Mutating a minibinder against a flavin reductase

The target was a flavin reductase from Propionibacteriaceae, and the binder was a 67-residue miniprotein.

Target sequence: MTIHDEHPFATPEPDRDPLRRLRGRLAAPVTVWTTGSGAGREGWTVSSMLIADGAAPGASGRPAEVLGLLDEESELVDALRRTGTVSVNLLPAGQEPLAEAFARTMPAPGGPFRMGEWRDTEWGPRLAGVPWLGARVIGEPTYAGWALLVRAAIEQLDVAGAEPAIHLRGQYLDPSVLSKP

Starting binder: MRWELTLEKFDNGDSVEYKIEYTIYDDDDDDDDDDDDYPTDYFGRRFPSLSRFLTAVRLVLQGLAKL

Predicted complex (target, then binder):
């Protein structure tokens, strides 16, 4: 069964399930979630994610969280179970080949980490020049439909970088065209 | 190290598909002198869109050239 070949940014096939068509109408972030370091790096493109507000890193109280729906059979989930930490990288318009390489819908000979400039961090590889957060996984993943829900407490973040893209109906949109100079 | 790349077009009358497939081999130096390369990477995918297929071809050639 290769339901896992379905890239969240792929154009839907003509006979697709109505639920998947409805999901395509939800504007989605374009992100790459990464973990591990060196030869043990893993990464996967994630479009179904949320940020829940909470206490700032290092402050007392319930921490802010990032939540994401990951494919149960993805190597990212297995890696997260081992590492317990994750980086989330928000991709701008123009990085479609990188997003699709990490979604495994486009080829990346030698691995997708050869695309772009990555620096290892305590939470996993971080892509240069984009907004980023590092987080620590909370508990075990739980099922949400056929996906696994991963929650992670945000420990560090940097909002600087290129404006993140939006994915909608199979297209990568650059919201900077909506901004005034 | 060496690689093999296969590009195919399937024209079925009502539809066209394009396939890209590559395998990367690691050249281990073994003592038995046969050329048993060890496959270290594989990708294979069919694309119904010529545009997406050409993008994939470009990415493969650029990536393989840099290995």
């Amino acid at each position: 069964m290769t339901i896992h070949d379905e890239h969240p940014f792929a154009t839907p096939e003509p006979d697709r399930d109505p639920l998947r068509r409805l999901r395509g109408r939800l504007a989605a972030p374009v992100t790459v979630w990464t973990t591990g370091s060196g030869a043990g790096r893993e990464g996967w493109t994630v479009s179904s994610m949320l940020i829940a507000d909470g206490a700032a890193p290092g402050a007392s109280g319930r921490p802010a969280e990032v939540l994401g729906l990951l494919d149960e059979e993805s190597e990212l989930v297995d890696a997260l179970r081992r590492t317990g930490t994750v980086s989330v990288n928000l991709l701008p318009a123009g990085q479609e080949p990188l997003a699709e390489a990490f979604a495994r819908t486009m080829p990346a000979p030698g691995g997708p980490f050869r695309m772009g400039e990555w620096r290892d961090t305590e939470w996993g590889p971080r892509l240069a020049g984009v907004p980023w957060l590092g987080a620590r996984v909370i508990g075990e993943p739980t099922y949400a439909g056929w996906a696994l829900l991963v929650r992670a407490a945000i420990e560090q973040l940097d909002v600087a970088g290129a404006e993140p893209a939006i994915h909608l109906r199979g297209q990568y949109l650059d919201p900077s065209v909506l901004s005034k100079p | 190290m060496r690689w093999e790349l296969t590009l195919e077009k399937f024209d079925n009358g009502d539809s066209v598909e394009y396939k890209i497939e590559y395998t990367i081999y690691d050249d281990d130096d073994d003592d038995d002198d046969d050329d048993d390369d060890y496959p270290t990477d594989y990708f294979g995918r069919r694309f119904p869109s010529l545009s997406r297929f050409l993008t994939a071809v470009r990415l493969v050639l650029q990536g393989l050239a840099k290995l």

The site centered on a target loop containing Thr105, Met106, Pro107 and Pro109, flanked by Pro97, Glu100 and Arg114 in helices. The binder met this largely nonpolar patch with its helix and its second and third strands. Every structure and outcome here was computed, and no binding was measured. Each mutant was made from the best design so far and compared with it.

1. Gly63Leu added a side chain to the binder's helix, where glycine only grazed the target's Pro109. Predicted binding was weaker, and the starting design was kept. The mutant could not be placed reliably, perhaps because the helix lay too close to the target for a leucine to fit.

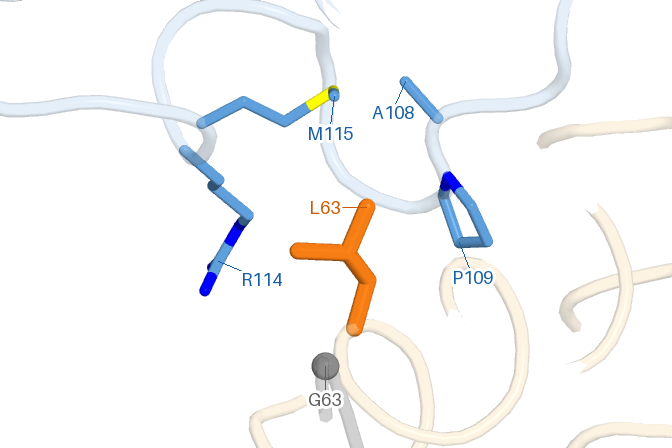
Gly63Leu near the target's Pro109, Arg114 and Met115, with the old residue in gray, the new one in orange and target residues in blue. Dashes in these pictures mark polar contacts in a single prediction; the discussion ignores those that don't recur across predictions.

2. Asp41Glu, Arg52Phe and Ala56Ser came together. Asp41, in the third strand, skimmed target residues Ala108 to Gly111. In the helix, Arg52 formed a salt bridge with the target's Glu100 and lay against Met106, while Ala56 touched Pro107. The set was expected to reduce affinity greatly and was dropped. No dependable complex emerged. Losing the salt bridge or putting a hydroxyl against proline could have been costly, but the effects could not be separated.

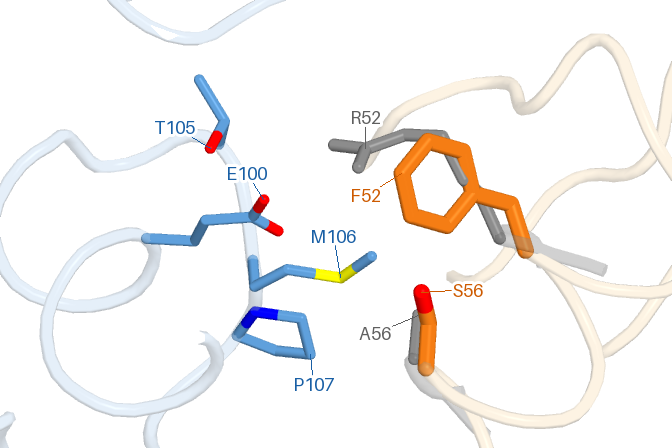
Arg52Phe and Ala56Ser beside the target's Glu100, Met106 and Pro107.

3. Val60Met lengthened a helix residue that rested on the target's Pro107. This mutant had weaker predicted binding and was set aside. Its position on the target was uncertain, and compact valine probably suited the space better than a long, flexible chain.

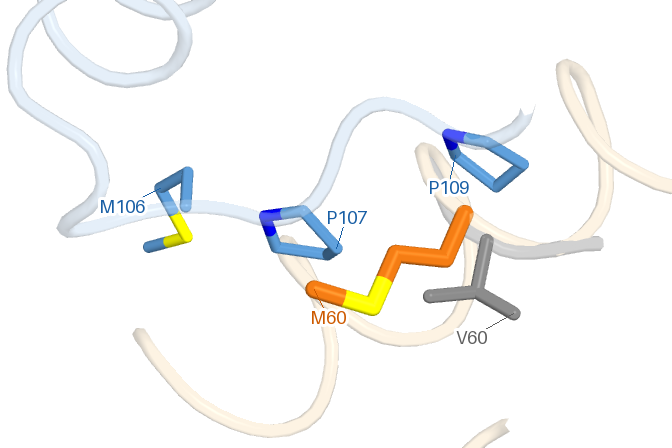
Val60Met near the target's Met106, Pro107 and Pro109.

4. Phe43Gln replaced a third-strand ring that lay against the target's Met106 and Pro107. Predicted binding was stronger, making this the best design so far. Gln43 kept only the Pro107 contact, and the binder shifted. Its Tyr22 reached the target's Pro107, Tyr42 reached Met1, and Arg45 formed a salt bridge with Glu100, while Arg52 and Thr55 left Met106. The benefit seemed to come from this repositioning, which a slimmer, polar side chain may have allowed.

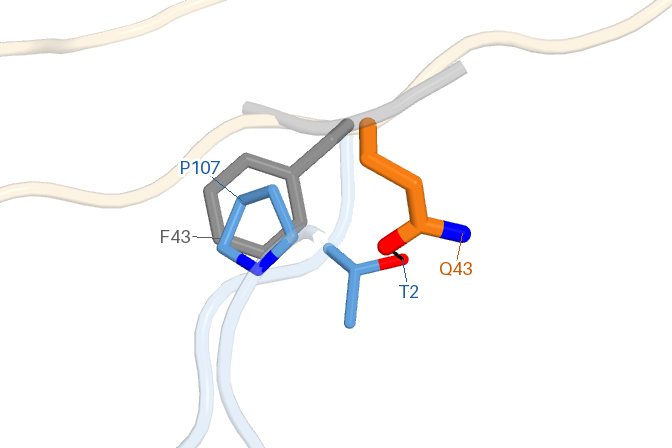
Phe43Gln with the target's Thr2 and Pro107.

5. Gln62Phe altered a helix residue that touched the target's Met115 and Gly116 and hydrogen-bonded to Glu117 and the Gly116 backbone. The result was much weaker predicted binding, so Gln62 stayed. No reliable arrangement was found. A phenyl ring cannot make the amide's hydrogen bonds, which plausibly explained the loss.

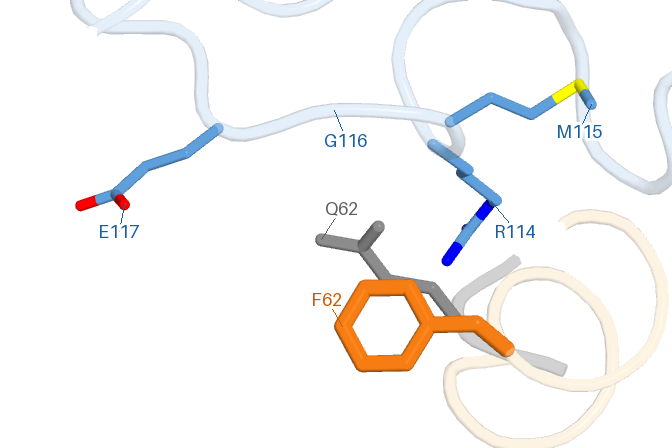
Gln62Phe beside target residues Arg114 to Glu117.

6. Phe47Tyr added a hydroxyl to a third-strand ring in contact with the target's Met106. It was expected to reduce affinity sharply and was not kept. The complex could not be modelled with confidence, leaving the cause unclear. In this particular background, the hydroxyl may have lacked room or a partner.

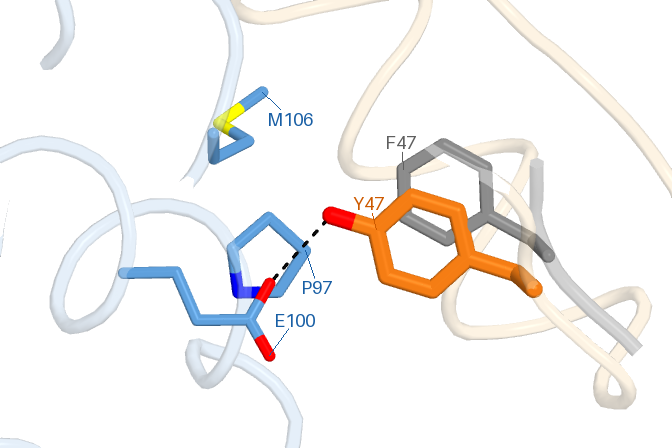
Phe47Tyr near the target's Pro97, Glu100 and Met106.

7. Gln43Ala, Arg52Glu and Thr55Tyr changed binder residues that touched the target's Pro107, Glu96 and Pro97, respectively. Predicted binding became far weaker, and all three were discarded. The mutant had no well-defined placement. Glutamate near the target's acidic Glu96 and Glu100 may have been repelled, although the shortened residue 43 or the bulky tyrosine could also have been responsible.

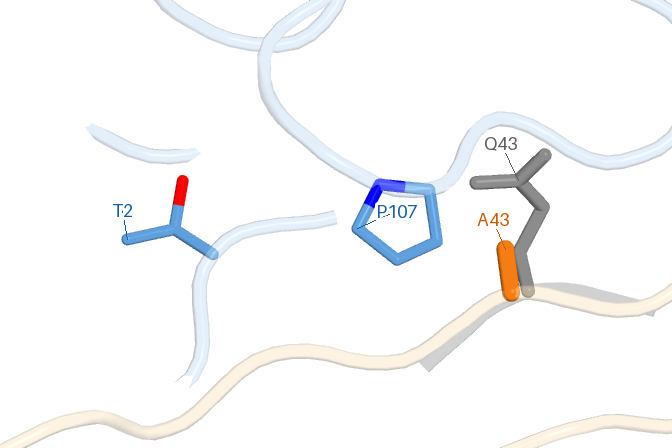
Gln43Ala with the target's Thr2 and Pro107.

8. Arg45Phe replaced a third-strand arginine that formed a salt bridge with the target's Glu100, hydrogen-bonded to the Thr105 backbone and touched Pro107. Predicted binding was essentially unchanged, and Arg45 was retained. The new ring lay against the target's His4, Thr105, Met106 and Pro107. As the binder shifted, its Ala56 and Val60 gained contact with Pro107, while Tyr22 and Gln43 lost it. New packing apparently about balanced the interactions given up.

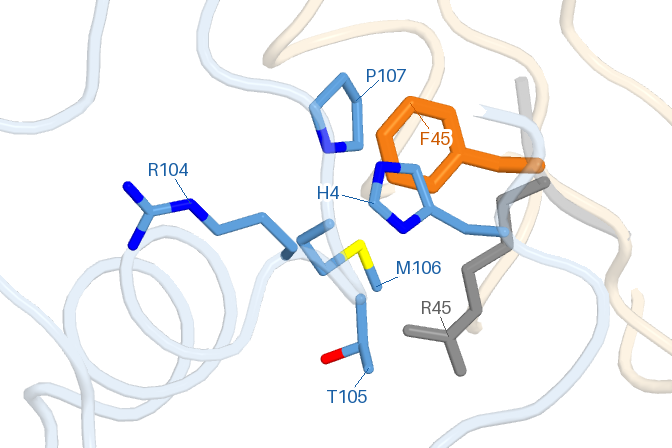
Arg45Phe among the target's His4, Thr105, Met106 and Pro107.

9. Val60Ile, Leu64Glu and Leu67Met altered the helix and the binder's last residue. Val60 and Leu64 touched the target's Pro109, and Leu67 touched Arg114. Together they were expected to reduce affinity severely, and none was carried forward. No trustworthy complex was obtained. A carboxylate against the nonpolar proline ring was one likely problem, and crowding at position 60 was another.

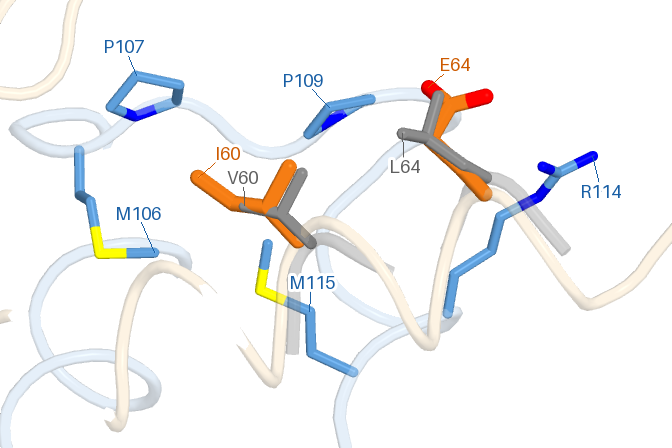
Val60Ile and Leu64Glu near the target's Pro107, Pro109 and Arg114.

10. Tyr22Leu removed a second-strand ring that spanned the target's Pro107 and Pro109. Predicted binding was weaker, so tyrosine remained. Leucine still reached both prolines, and the binder's Gln43 and Arg45 gained contact with Met106. However, Arg45 lost its hydrogen bond to the target's Thr105 backbone, and Tyr42 left Met1. Aromatic rings stack well on proline, so leucine may have made poorer contacts with the same partners.

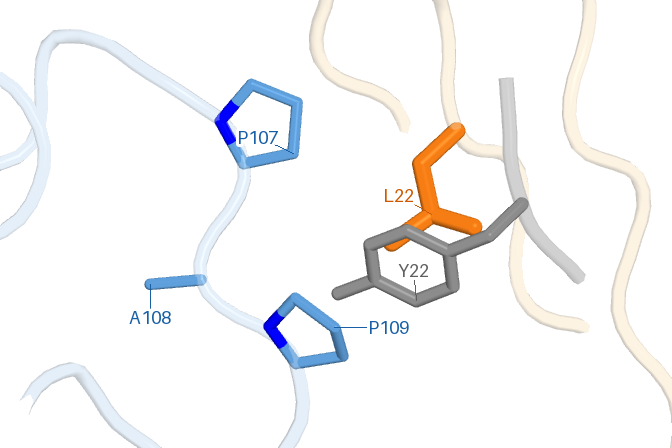
Tyr22Leu beside the target's Pro107, Ala108 and Pro109.

11. Tyr22Trp was combined with Arg58Ile and Leu59Lys in the helix. Tyr22 lay on the target's Pro107 and Pro109, Arg58 brushed Gln95, and Leu59 nestled against Pro97, Leu98 and Met115. With much weaker predicted binding, this mutant was abandoned. It could not be positioned reliably. Lysine may have brought a charge into a nonpolar patch, or tryptophan may have been too large, but neither was tested alone.

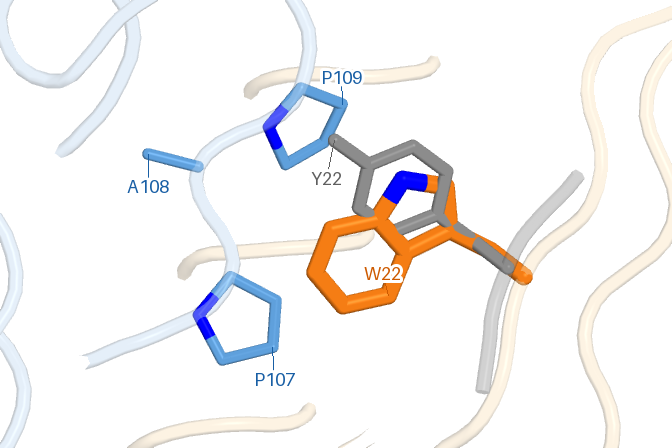
Tyr22Trp beside the target's Pro107, Ala108 and Pro109.

12. Pro48Ser changed a binder loop residue with no consistent target contact. Alongside it, Lys66Asn shortened a helix residue that lay against the target's Arg114 and hydrogen-bonded with it. The pair was expected to enhance affinity and gave the new best design so far. Ser48 hydrogen-bonded to the target's Glu6 through both backbone and side chain. Asn66 kept the hydrogen bonds to Arg114 without the packing, and the binder's Phe47 left Met106. Serine supplies donors that proline lacks, and asparagine removed a positive charge beside an arginine, so either could have helped.

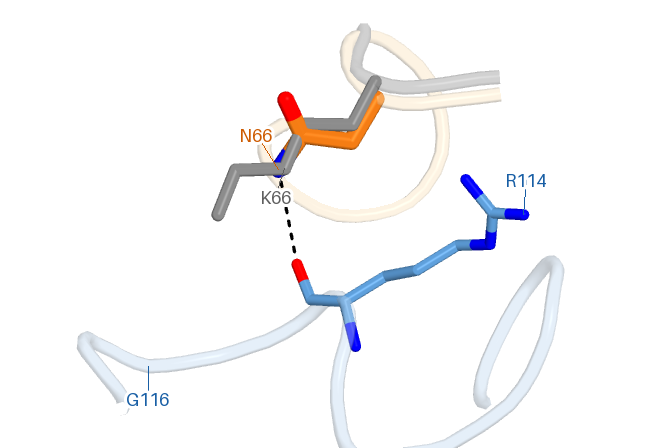
Lys66Asn with the target's Arg114 and Gly116.

13. Ile24Phe enlarged a second-strand residue that lightly touched the target's Pro109, and Asn66Asp put a charge on the residue hydrogen-bonded to Arg114. Predicted binding was weaker, and both were rejected. Phe24 found no steady partner. Asp66 touched Arg114 and bonded to it through its own backbone, but lost the side-chain hydrogen bond, probably because aspartate lacks the amide donor. The binder's Arg52 gained a salt bridge with the target's Glu96, while Tyr42 lost its contacts with Met1, Thr2 and Ile3. Either mutation might have caused the decline.

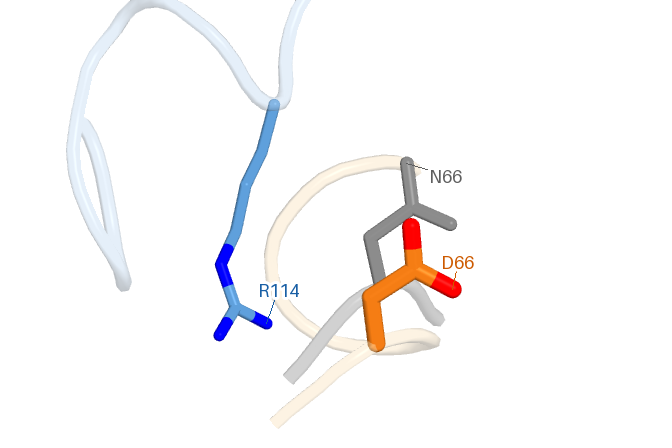
Asn66Asp beside the target's Arg114.

14. Val60Leu, Gln62Asp and Gly63Trp all fell in the helix. Val60 touched the target's Pro107 and Pro109, Gln62 contacted Met115 and hydrogen-bonded to the Gly116 backbone, and Gly63 sat just within reach of Pro109, Arg114 and Met115. A large reduction in affinity was expected, and the set was dropped. No convincing complex formed. Crowding would agree with the single mutants at positions 60 and 63, though losing the glutamine amide could also have mattered.

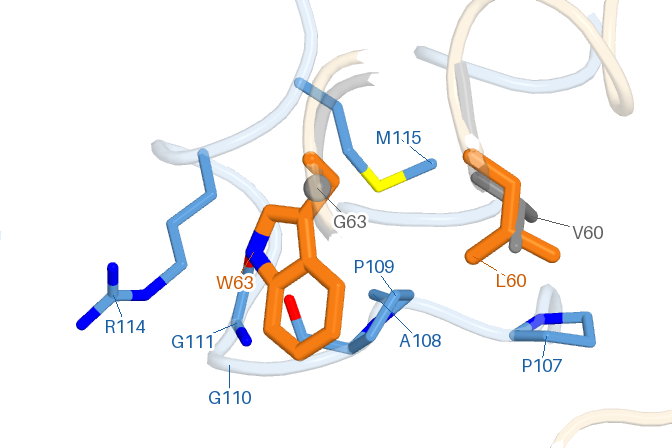
Gly63Trp and Val60Leu near the target's Pro107, Pro109, Arg114 and Met115.

15. Asp41Glu, Arg45Phe and Phe47Tyr were combined in the third strand. Asp41 had no steady partner, and Phe47 only brushed the target's Glu6 and Met106. Arg45 touched the target's His4 and Pro107, hydrogen-bonded to the Glu6 and Thr105 backbones, and paired with Glu100. Predicted binding was stronger, and this became the best design so far. Glu41 reached the target's Pro109 and hydrogen-bonded to the Gly110 backbone. Phe45 covered His4 and Thr105 through Pro107, while Tyr47 lay against Glu6 and Met106 and hydrogen-bonded to the Thr105 backbone. The binder shifted, its Arg46 forming a backbone hydrogen bond with the target's His4 and its Arg52 a salt bridge with Glu100. Tyr47 and Arg52 thus seemed to take over polar roles from Arg45. That might explain why mutations that had not helped singly worked here, although Glu41 and the changed background could also have contributed.

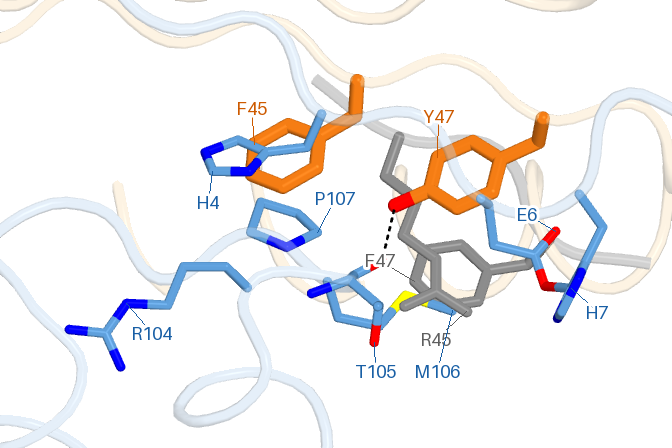
Arg45Phe and Phe47Tyr among the target's His4, Glu6, Thr105, Met106 and Pro107.

16. Tyr42Phe, Phe45Arg and Leu59Asp changed three packing residues. Tyr42 touched the target's Met1, Phe45 covered His4 and Thr105 through Pro107, and Leu59 lay against Pro97 and Met106. Predicted binding was far weaker, so the mutations were discarded. The binder's placement was uncertain. Aspartate in a nonpolar patch was a likely liability, and the restored arginine may have competed with Tyr47 for the target's Thr105 backbone.

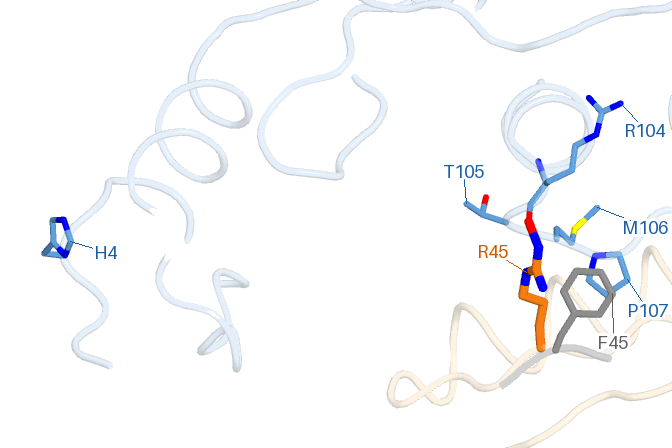
Phe45Arg among the target's His4, Thr105, Met106 and Pro107.

The best design overall was mutant 15, carrying Asp41Glu, Phe43Gln, Arg45Phe, Phe47Tyr, Pro48Ser and Lys66Asn. Its predicted binding was far stronger than that of the starting design, and its interface was modelled with confidence.

Final binder: MRWELTLEKFDNGDSVEYKIEYTIYDDDDDDDDDDDDYPTEYQGFRYSSLSRFLTAVRLVLQGLANL

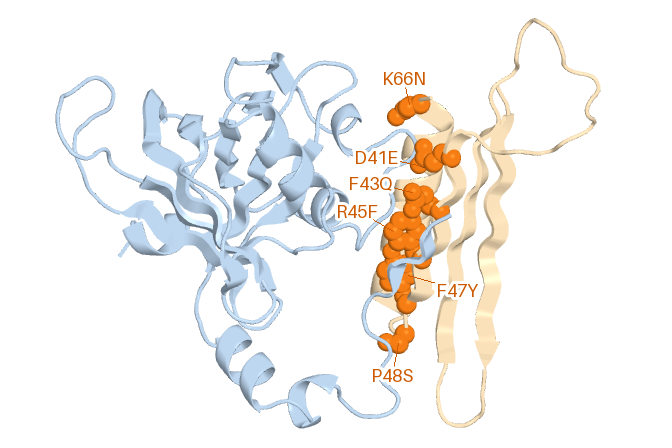
The final complex, with the target in pale blue, the binder in pale orange and side chains that differ from the start as orange spheres.

The predictions favored a close, mostly nonpolar cover over the target's loop. The binder's Tyr22, Ile24, Leu64 and Leu67 surrounded Pro109, its compact Ala56 and Val60 met Pro107, and its Phe45, Tyr47, Thr55 and Leu59 covered Met106. The third strand also ran along the target's N-terminal strand, with backbone hydrogen bonds from Gly44 and Arg46 and a side-chain bond from Gln43 to His4.

Around this core, the predictions favored polar groups with partners: the binder's Arg52 with the target's Glu6 and Glu100, Glu41 with the Gly110 backbone, and Tyr47 with the Thr105 backbone. Tyr47 was favored only in a design that also had Phe45 and Glu41. Ser48 and Asn66 helped as a pair, although Ser48 had no steady target contact in the final model. The predictions disfavored added bulk at binder positions 60 and 63, leucine at 22 and phenylalanine at 62. On less direct evidence from combined mutations, they also argued against removing Arg52 or placing charges at 59 and 64.